# Fitting a nanobody to a YppE family protein

How can a binder cover exposed aromatic rings while accommodating the carboxylates around them? Nonpolar surfaces favor burial, whereas charged groups give up water at a cost. A YppE family protein from Cytobacillus presents both, on a site built from helices and loops. All structures and outcomes here come from a predictive model, not from measurement, and real binding may differ.

Target: MSKYKELYDLSIYLLECNDKSLRQLESIKNEEGYEPDFFHAVKPFADKVHEALKEWKKLSLEWIKEQHPKYIYQMQIDTAYENIELVTVQSFYQDTRIKKFKDMHQSIQYLLQSIIEQINERNGAQL

Starting nanobody: EVQLVESGGGLVQAGDSLRLSCTASGRIFSGYLMAWFRQAPGKEREFVSVIDVKRGTSDYADSVRGRFSISADSAKNTVYLQMNSLKPEDTAVYYCAVMSPLALLRNLYRDLNGHWGQGTQVTVSS

Predicted starting complex, target first:
Amino acid sequence: MSKYKELYDLSIYLLECNDKSLRQLESIKNEEGYEPDFFHAVKPFADKVHEALKEWKKLSLEWIKEQHPKYIYQMQIDTAYENIELVTVQSFYQDTRIKKFKDMHQSIQYLLQSIIEQINERNGAQL
Amino acid sequence: EVQLVESGGGLVQAGDSLRLSCTASGRIFSGYLMAWFRQAPGKEREFVSVIDVKRGTSDYADSVRGRFSISADSAKNTVYLQMNSLKPEDTAVYYCAVMSPLALLRNLYRDLNGHWGQGTQVTVSS
């Protein structure tokens, strides 16, 4: 099993959360009378994402320092951290600017997929 | 921008009750939350309670759950914190805040400092 299995698993999980956030925003955009439910919807989801995100960032920075992945740097991890927090919450609010949201969603998706792919490539090279 | 005025603090004995008030001037946008934080001498500011004024739903820090109750009077733009069974450990300056959902979450995760009013002192003697 890869030394970086937890980073891999968290990256998959955050990728799923990123997809859920996009679907959440799309589902509420045309819903009349929608009110965000901070305590029963927003906070429970945000808490789960934050717990994963905190560990994901720690492990990502360790991975970068130890393995020197191609084209993945600390600044991208820091930016993704901020963007994941933002899209997670914004996904529950109808006044979110959809184009900016989708740009952040795509940036998050690309980075997470790149981490997943590079971990897989190094595991495959060891076979 | 909303201005907040806290009141109702004082000196009480352990086991007593106090009720704090926070009155907002200006408009509170839909989706914003009203929260209480407190800061004891030499400690960082910590979360106490929060209410979604429109939905009437609330949450509490574990240290005060069951003893404190938050409520709102939207006609007066006022939020109350009923503090029962007070302990010396509750001694602090209590601050009210109005926050966006993201700002509140970041404060709960200890990522940010906010802009805070003057607060109201609560002192609980043994």
């Amino acid at each position: 099993m890869s030394k970086y299995k937890e980073l891999y698993d968290l990256s998959i999980y955050l990728l799923e959360c990123n997809d859920k956030s996009l679907r959440q925003l799309e589902s509420i955009k045309n819903e009349e009378g929608y009110e965000p439910d901070f305590f029963h919807a927003v906070k429970p989801f945000a808490d789960k994402v934050h717990e994963a995100l905190k560990e994901w960032k720690k492990l990502s920075l360790e991975w970068i320092k130890e393995q020197h992945p191609k084209y993945i740097y600390q600044m991208q991890i820091d930016t993704a951290y901020e963007n994941i927090e933002l899209v997670t919450v914004q996904s529950f609010y109808q006044d979110t600017r959809i184009k900016k949201f989708k740009d952040m969603h795509q940036s998050i998706q690309y980075l997470l997929q790149s981490i997943i792919e590079q971990i897989n490539e190094r595991n495959g090279a060891q076979l | 921008e909303v201005q907040l005025v806290e009141s109702g603090g004082g000196l009480v004995q352990a086991g007593d009750s106090l009720r704090l008030s926070c009155t907002a001037s200006g408009r509170i946008f839909s989706g914003y939350l009203m929260a209480w934080f407190r800061q004891a001498p030499g400690k960082e500011r910590e979360f106490v309670s929060v209410i979604d004024v429109k939905r009437g739903t609330s949450d509490y820090a574990d240290s005060v759950r069951g003893r404190f109750s938050i409520s709102a009077d939207s006609a007066k733009n006022t939020v109350y914190l009923q503090m029962n069974s007070l302990k010396p450990e509750d001694t602090a300056v209590y601050y009210c805040a109005v926050m966006s959902p993201l700002a509140l979450l970041r404060n709960l995760y200890r990522d940010l400092n906010g802009h805070w009013g003057q607060g109201t002192q609560v002192t609980v003697s043994s």

Numbering is sequential along each chain, not by an antibody scheme. Mutations are always in the binder, and each step is made on, and compared with, the current lead, initially the starting nanobody.

## Step 1: G31R, K54S and Y109R

G31 in CDR1 has no steady contact, and K54 in CDR2 grazes target E35. Y109 in CDR3 hydrogen-bonds to target D47 and the A46 backbone and packs against H50. Predicted binding is essentially unchanged, so the lead stays. R31 reaches target Y93 and D95, S54 still grazes E35, and R109 forms salt bridges with D47 and E85. These may only compensate for the lost tyrosine hydrogen bonds.

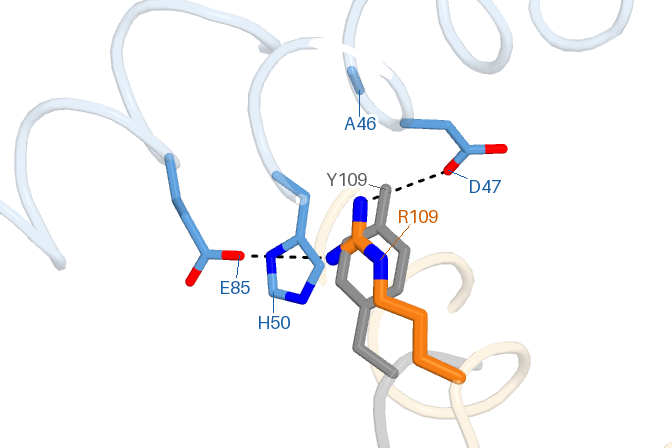
Y109R with target A46, D47, H50 and E85; in close-ups the old side chain is gray, the new one orange and the target's residues blue. These views use one predicted model apiece and draw its polar contacts as dashes; the description keeps to bonds found in a majority of the models.

## Step 2: L33Y and R106Y

L33 in CDR1 rests on target F38, while R106 in CDR3 forms salt bridges with target E82 and E85. The variant comes out far behind in the prediction. Y33 keeps F38 and hydrogen-bonds to Y93, and Y106 hydrogen-bonds to E85, but the salt bridges disappear and binder P101 leaves F38. Lost charge pairing, crowding or both could be responsible.

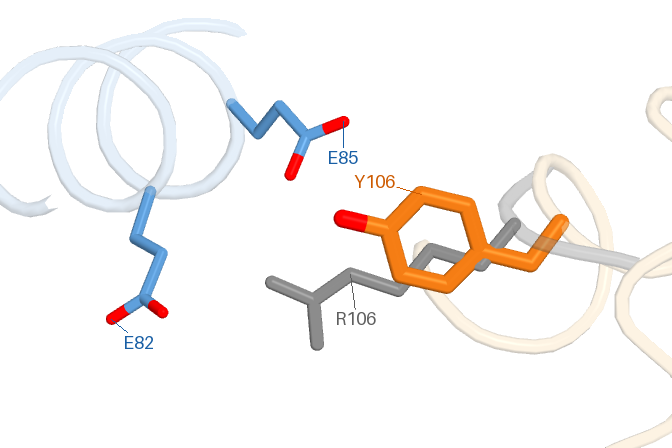
R106Y with target E82 and E85.

## Step 3: T57Q, L102G and Y109L

T57 in CDR2 lies against target F39, L102 in CDR3 covers L86 and V89, and Y109 engages A46, D47 and H50. By the model, this variant is much less likely to bind, and it has no reliable pose. Losing both a nonpolar side chain and the tyrosine hydroxyl is a plausible cause.

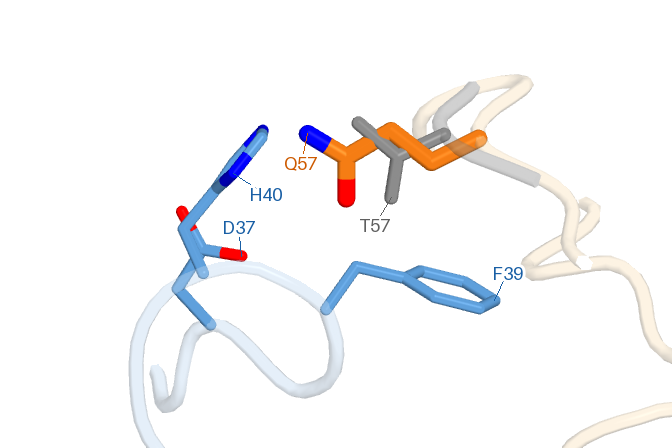
T57Q with target D37, F39 and H40.

## Step 4: P101L and Y109S

P101 in CDR3 packs against target F38 and Y93, and Y109 spans A46, D47 and H50. The pair is predicted to impair binding severely, and the model cannot place the binder with confidence. Serine probably lacks tyrosine's reach, and leucine may reshape the loop, but their effects cannot be separated.

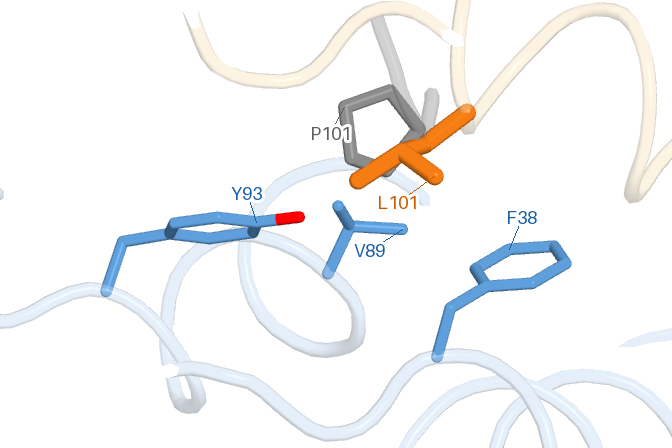
P101L with target F38, V89 and Y93.

## Step 5: D52L

D52 in CDR2 sits against target F39. The mutant is expected to be a weaker binder and is set aside. L52 only brushes P36 and F39, so in this setting the added hydrophobicity seems to bring no useful packing.

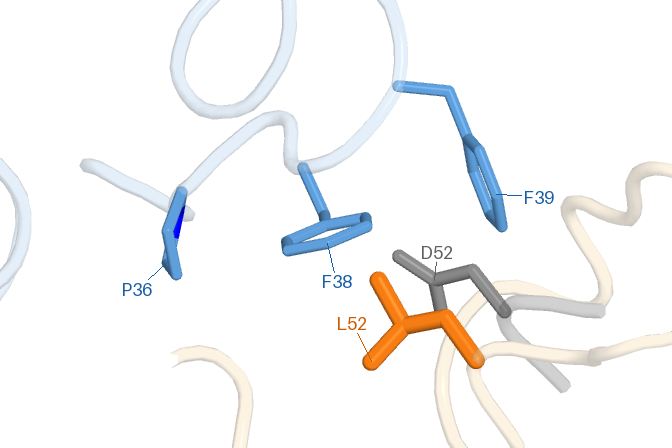
D52L with target P36, F38 and F39.

## Step 6: D111E

D111 in CDR3 lies near the like charge of target E85. The prediction hardly moves, and the lead stays. E111 has no steady target contact, suggesting that the apparent repulsion costs little.

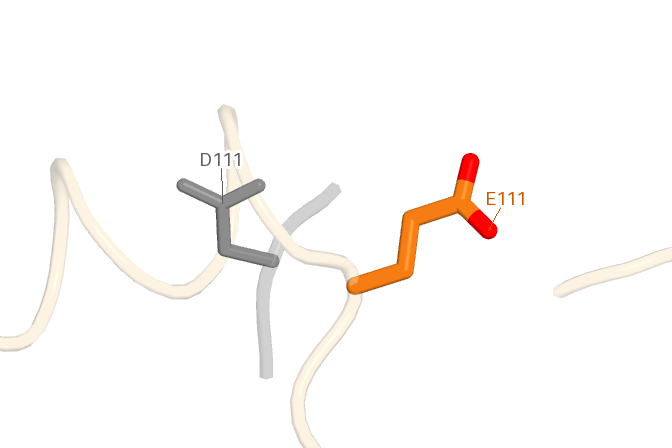
D111E, with the old binder laid onto the new pose and no target residue close enough to draw.

## Step 7: G31R, L104Y and L112G

In CDR3, L104 packs on target F38, while L112, like G31 in CDR1, makes no steady contact. The combination is predicted to bind more tightly and becomes the current lead.

R31 lies against target Y93 and forms a salt bridge with D95, Y104 keeps F38, and G112 remains out of contact. Binder L102, R106 and Y109 add contacts with target E85, the E82 backbone and D47, respectively. Arginine suits an aromatic ring beside an acid, yet R31 made the same contacts in step 1 without a net gain, so it cannot take sole credit.

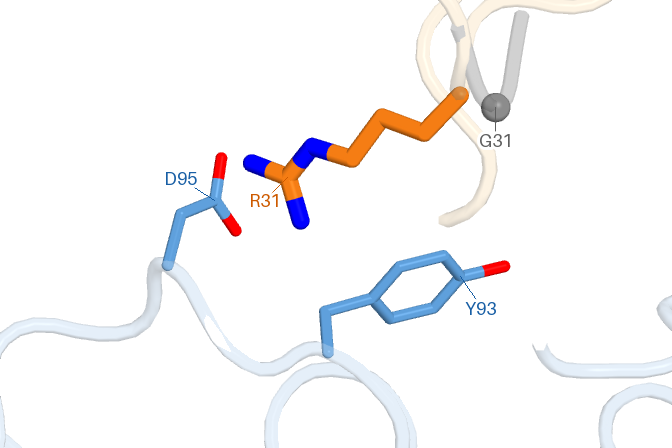
G31R with target Y93 and D95.

## Step 8: P101M

P101 still touches target F38 and Y93. Methionine leaves expected binding about level and is not kept. M101 retains F38 and exchanges Y93 for P36 and V42, while binder K54 loses a salt bridge with target E35. Gains and losses appear to balance, and proline is evidently not essential here.

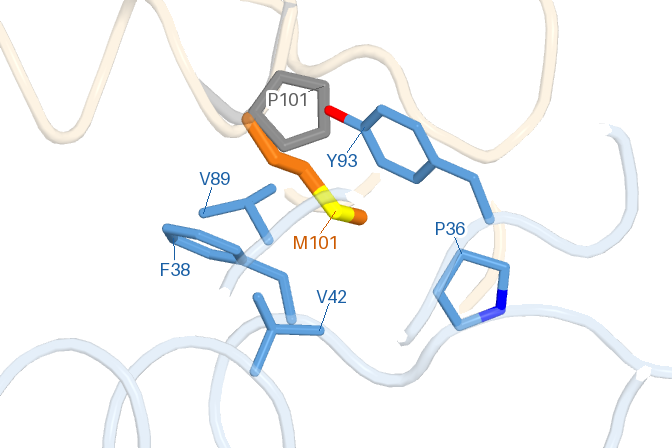
P101M with target P36, F38, V42, V89 and Y93.

## Step 9: S58I

S58 in CDR2 makes only glancing contact with target F39. The mutant comes out about even in the prediction and is not adopted. Isoleucine gains no closer contact, perhaps because this side chain points away from the ring.

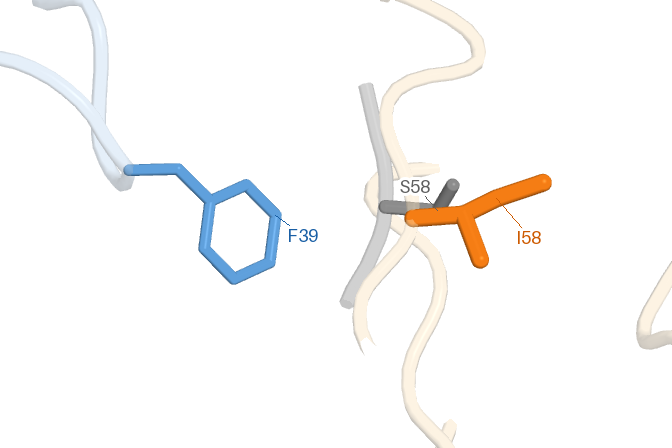
S58I with target F39.

## Step 10: S58A

Alanine removes the hydroxyl from the same serine at the edge of target F39. No real change in binding is predicted, and the lead stands. A58 also just skims the ring, so the hydroxyl seems dispensable.

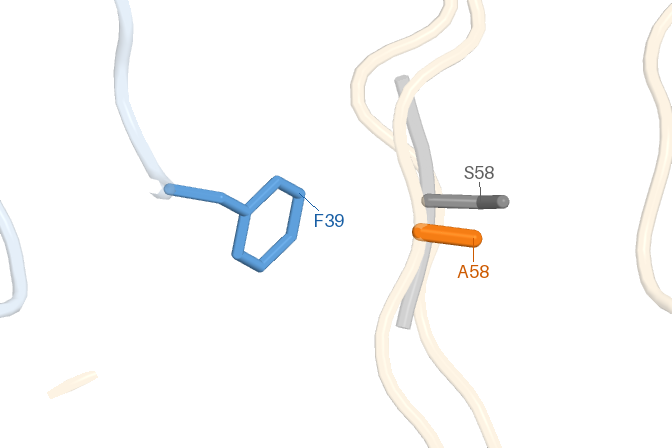
S58A with target F39.

## Step 11: S58T

Threonine adds a methyl group to S58, which scarcely meets target F39. The model finds it about as likely to bind, and serine stays. Contact remains marginal, suggesting that neither size nor polarity matters much at this position.

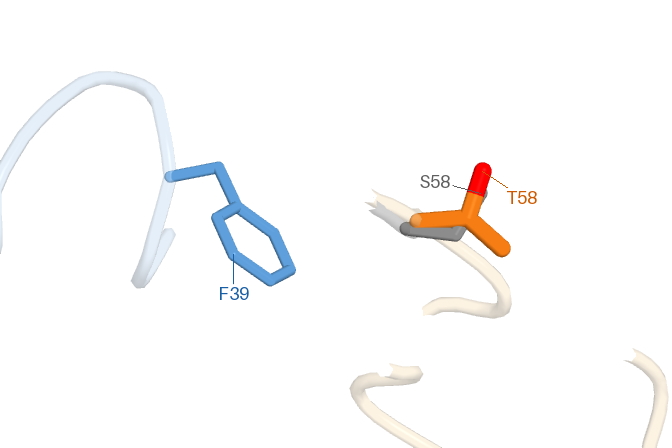
S58T with target F39.

## Step 12: L33A and R55Y

L33 packs on target F38. R55 in CDR2 lies against target D37, forms a salt bridge with it and hydrogen-bonds to the E35 backbone. The variant is expected to be a far weaker binder, with no trustworthy pose. Alanine may leave a gap over F38, and tyrosine cannot match arginine's charge; either could be the cause.

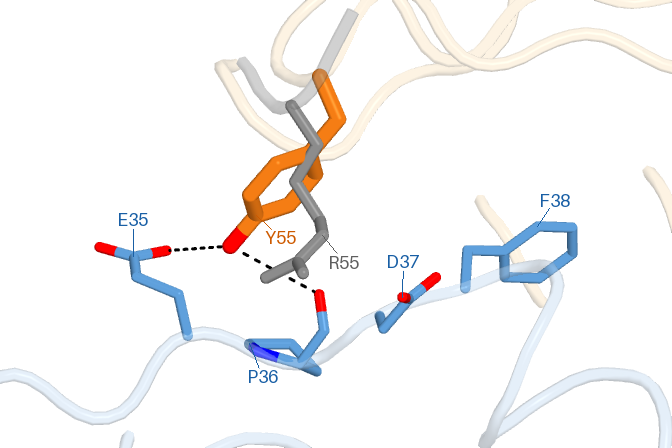
R55Y with target E35, P36, D37 and F38.

## Step 13: M34R and Y109R

M34 in CDR1 has no steady target contact. Y109 hydrogen-bonds to target A46 and D47 and packs against D47 and H50. Together the mutations are predicted to improve binding, and both enter the current lead.

R109 forms salt bridges with target D47 and E85, and both packs against and hydrogen-bonds to H50, although binder R110 loses its bridges to E82 and E85. A long cation linking acids on separate helices is a plausible benefit. R34 stays off the target, so any effect is presumably indirect.

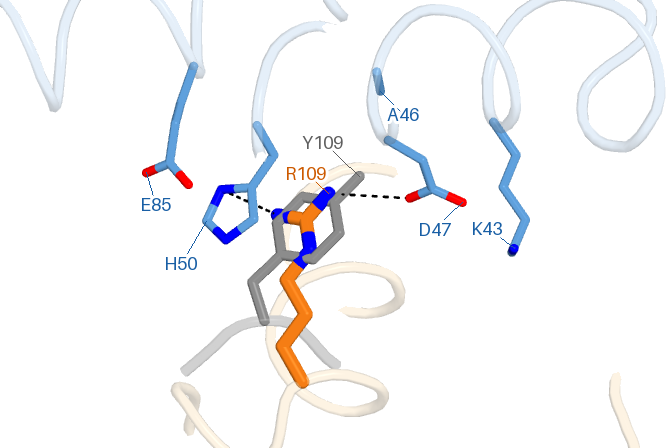
Y109R with target K43, A46, D47, H50 and E85.

## Step 14: L33F, L102K and D111T

L33 contacts target F38, L102 packs on E85 and L86, and D111 grazes H50. This variant is predicted to bind more weakly and is dropped. F33 keeps F38, K102 touches L86 without pairing with E85, and T111 has no steady contact. Binder R55 also loses its bridge to D37, and R109 its hydrogen bond to H50. An unpaired charge on a nonpolar patch may contribute.

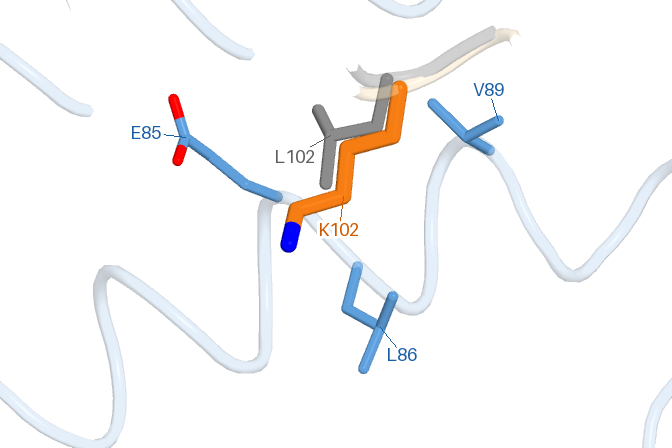
L102K with target E85, L86 and V89.

## Step 15: R109Y

This reversion keeps R34 but removes the arginine that engages target D47, H50 and E85. It comes out behind in the prediction, so R109 stays. The tyrosine finds no steady contact, and binder R106 abandons E82 for A46, D47 and H50. The comparison isolates a preference for arginine in this background, possibly because it spares R106 from covering that site.

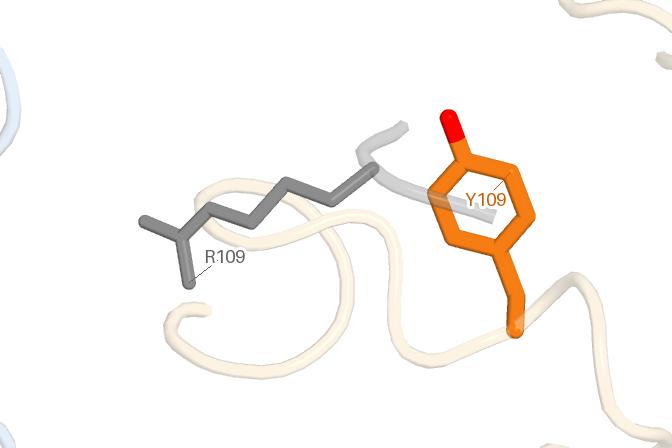
R109Y, with the old binder laid onto the new pose and no target residue close enough to draw.

## Step 16: D52L

In the current lead, D52 only skirts target P36, F38 and F39. Leucine is predicted to improve binding and is kept. L52 itself just brushes F38 and F39, but binder L33 now also packs on F39, while R55 loses its bridge to D37. The same mutation fell behind in step 5, so its value apparently depends on the surrounding sequence. The contacts do not fully explain the reversal.

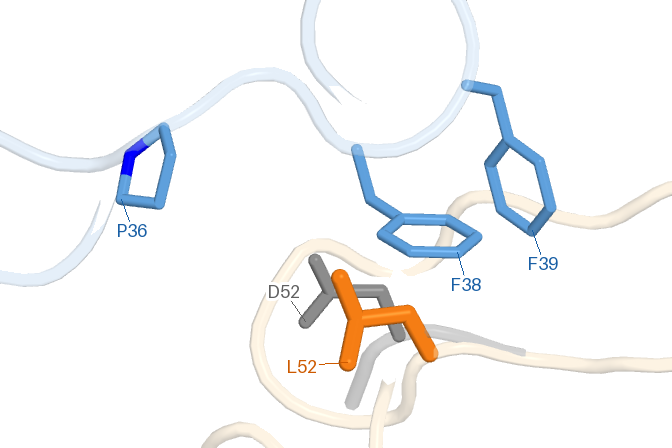
D52L with target P36, F38 and F39.

## The resulting design

The best design carries G31R, M34R, D52L, L104Y, Y109R and L112G. It comes out far ahead of the starting nanobody in the prediction, with a confidently modelled interface.

Final nanobody: EVQLVESGGGLVQAGDSLRLSCTASGRIFSRYLRAWFRQAPGKEREFVSVILVKRGTSDYADSVRGRFSISADSAKNTVYLQMNSLKPEDTAVYYCAVMSPLAYLRNLRRDGNGHWGQGTQVTVSS

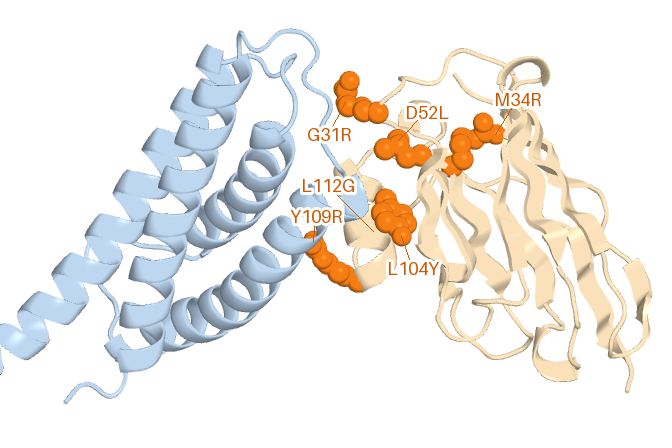
The final complex, with the target pale blue, the binder pale orange and side chains that differ from the start as orange spheres.

## What this target wants

The predictions favor a well-covered aromatic center. Binder L33, P101, Y104 and L105 supply nonpolar or aromatic surface to target F38, while L33, V50, T57 and D59 surround F39. Leucine at binder position 102 suits target L86.

Around that center, they favor long, positive side chains: binder R31 for target Y93 and D95, K54 and R55 for the E35–D37 loop, R106 for E82 and E85, and R109 for D47, H50 and E85. Binder position 58 tolerates varied side chains, 101 accepts methionine and 111 glutamate, while leucine at 52 helps only in the later background.

The predictions argue against replacing L33 or L102, trading R55 or R106 for tyrosine, or putting serine or leucine at 109. Each of these appears only alongside other mutations, however, so they are cautions rather than isolated effects.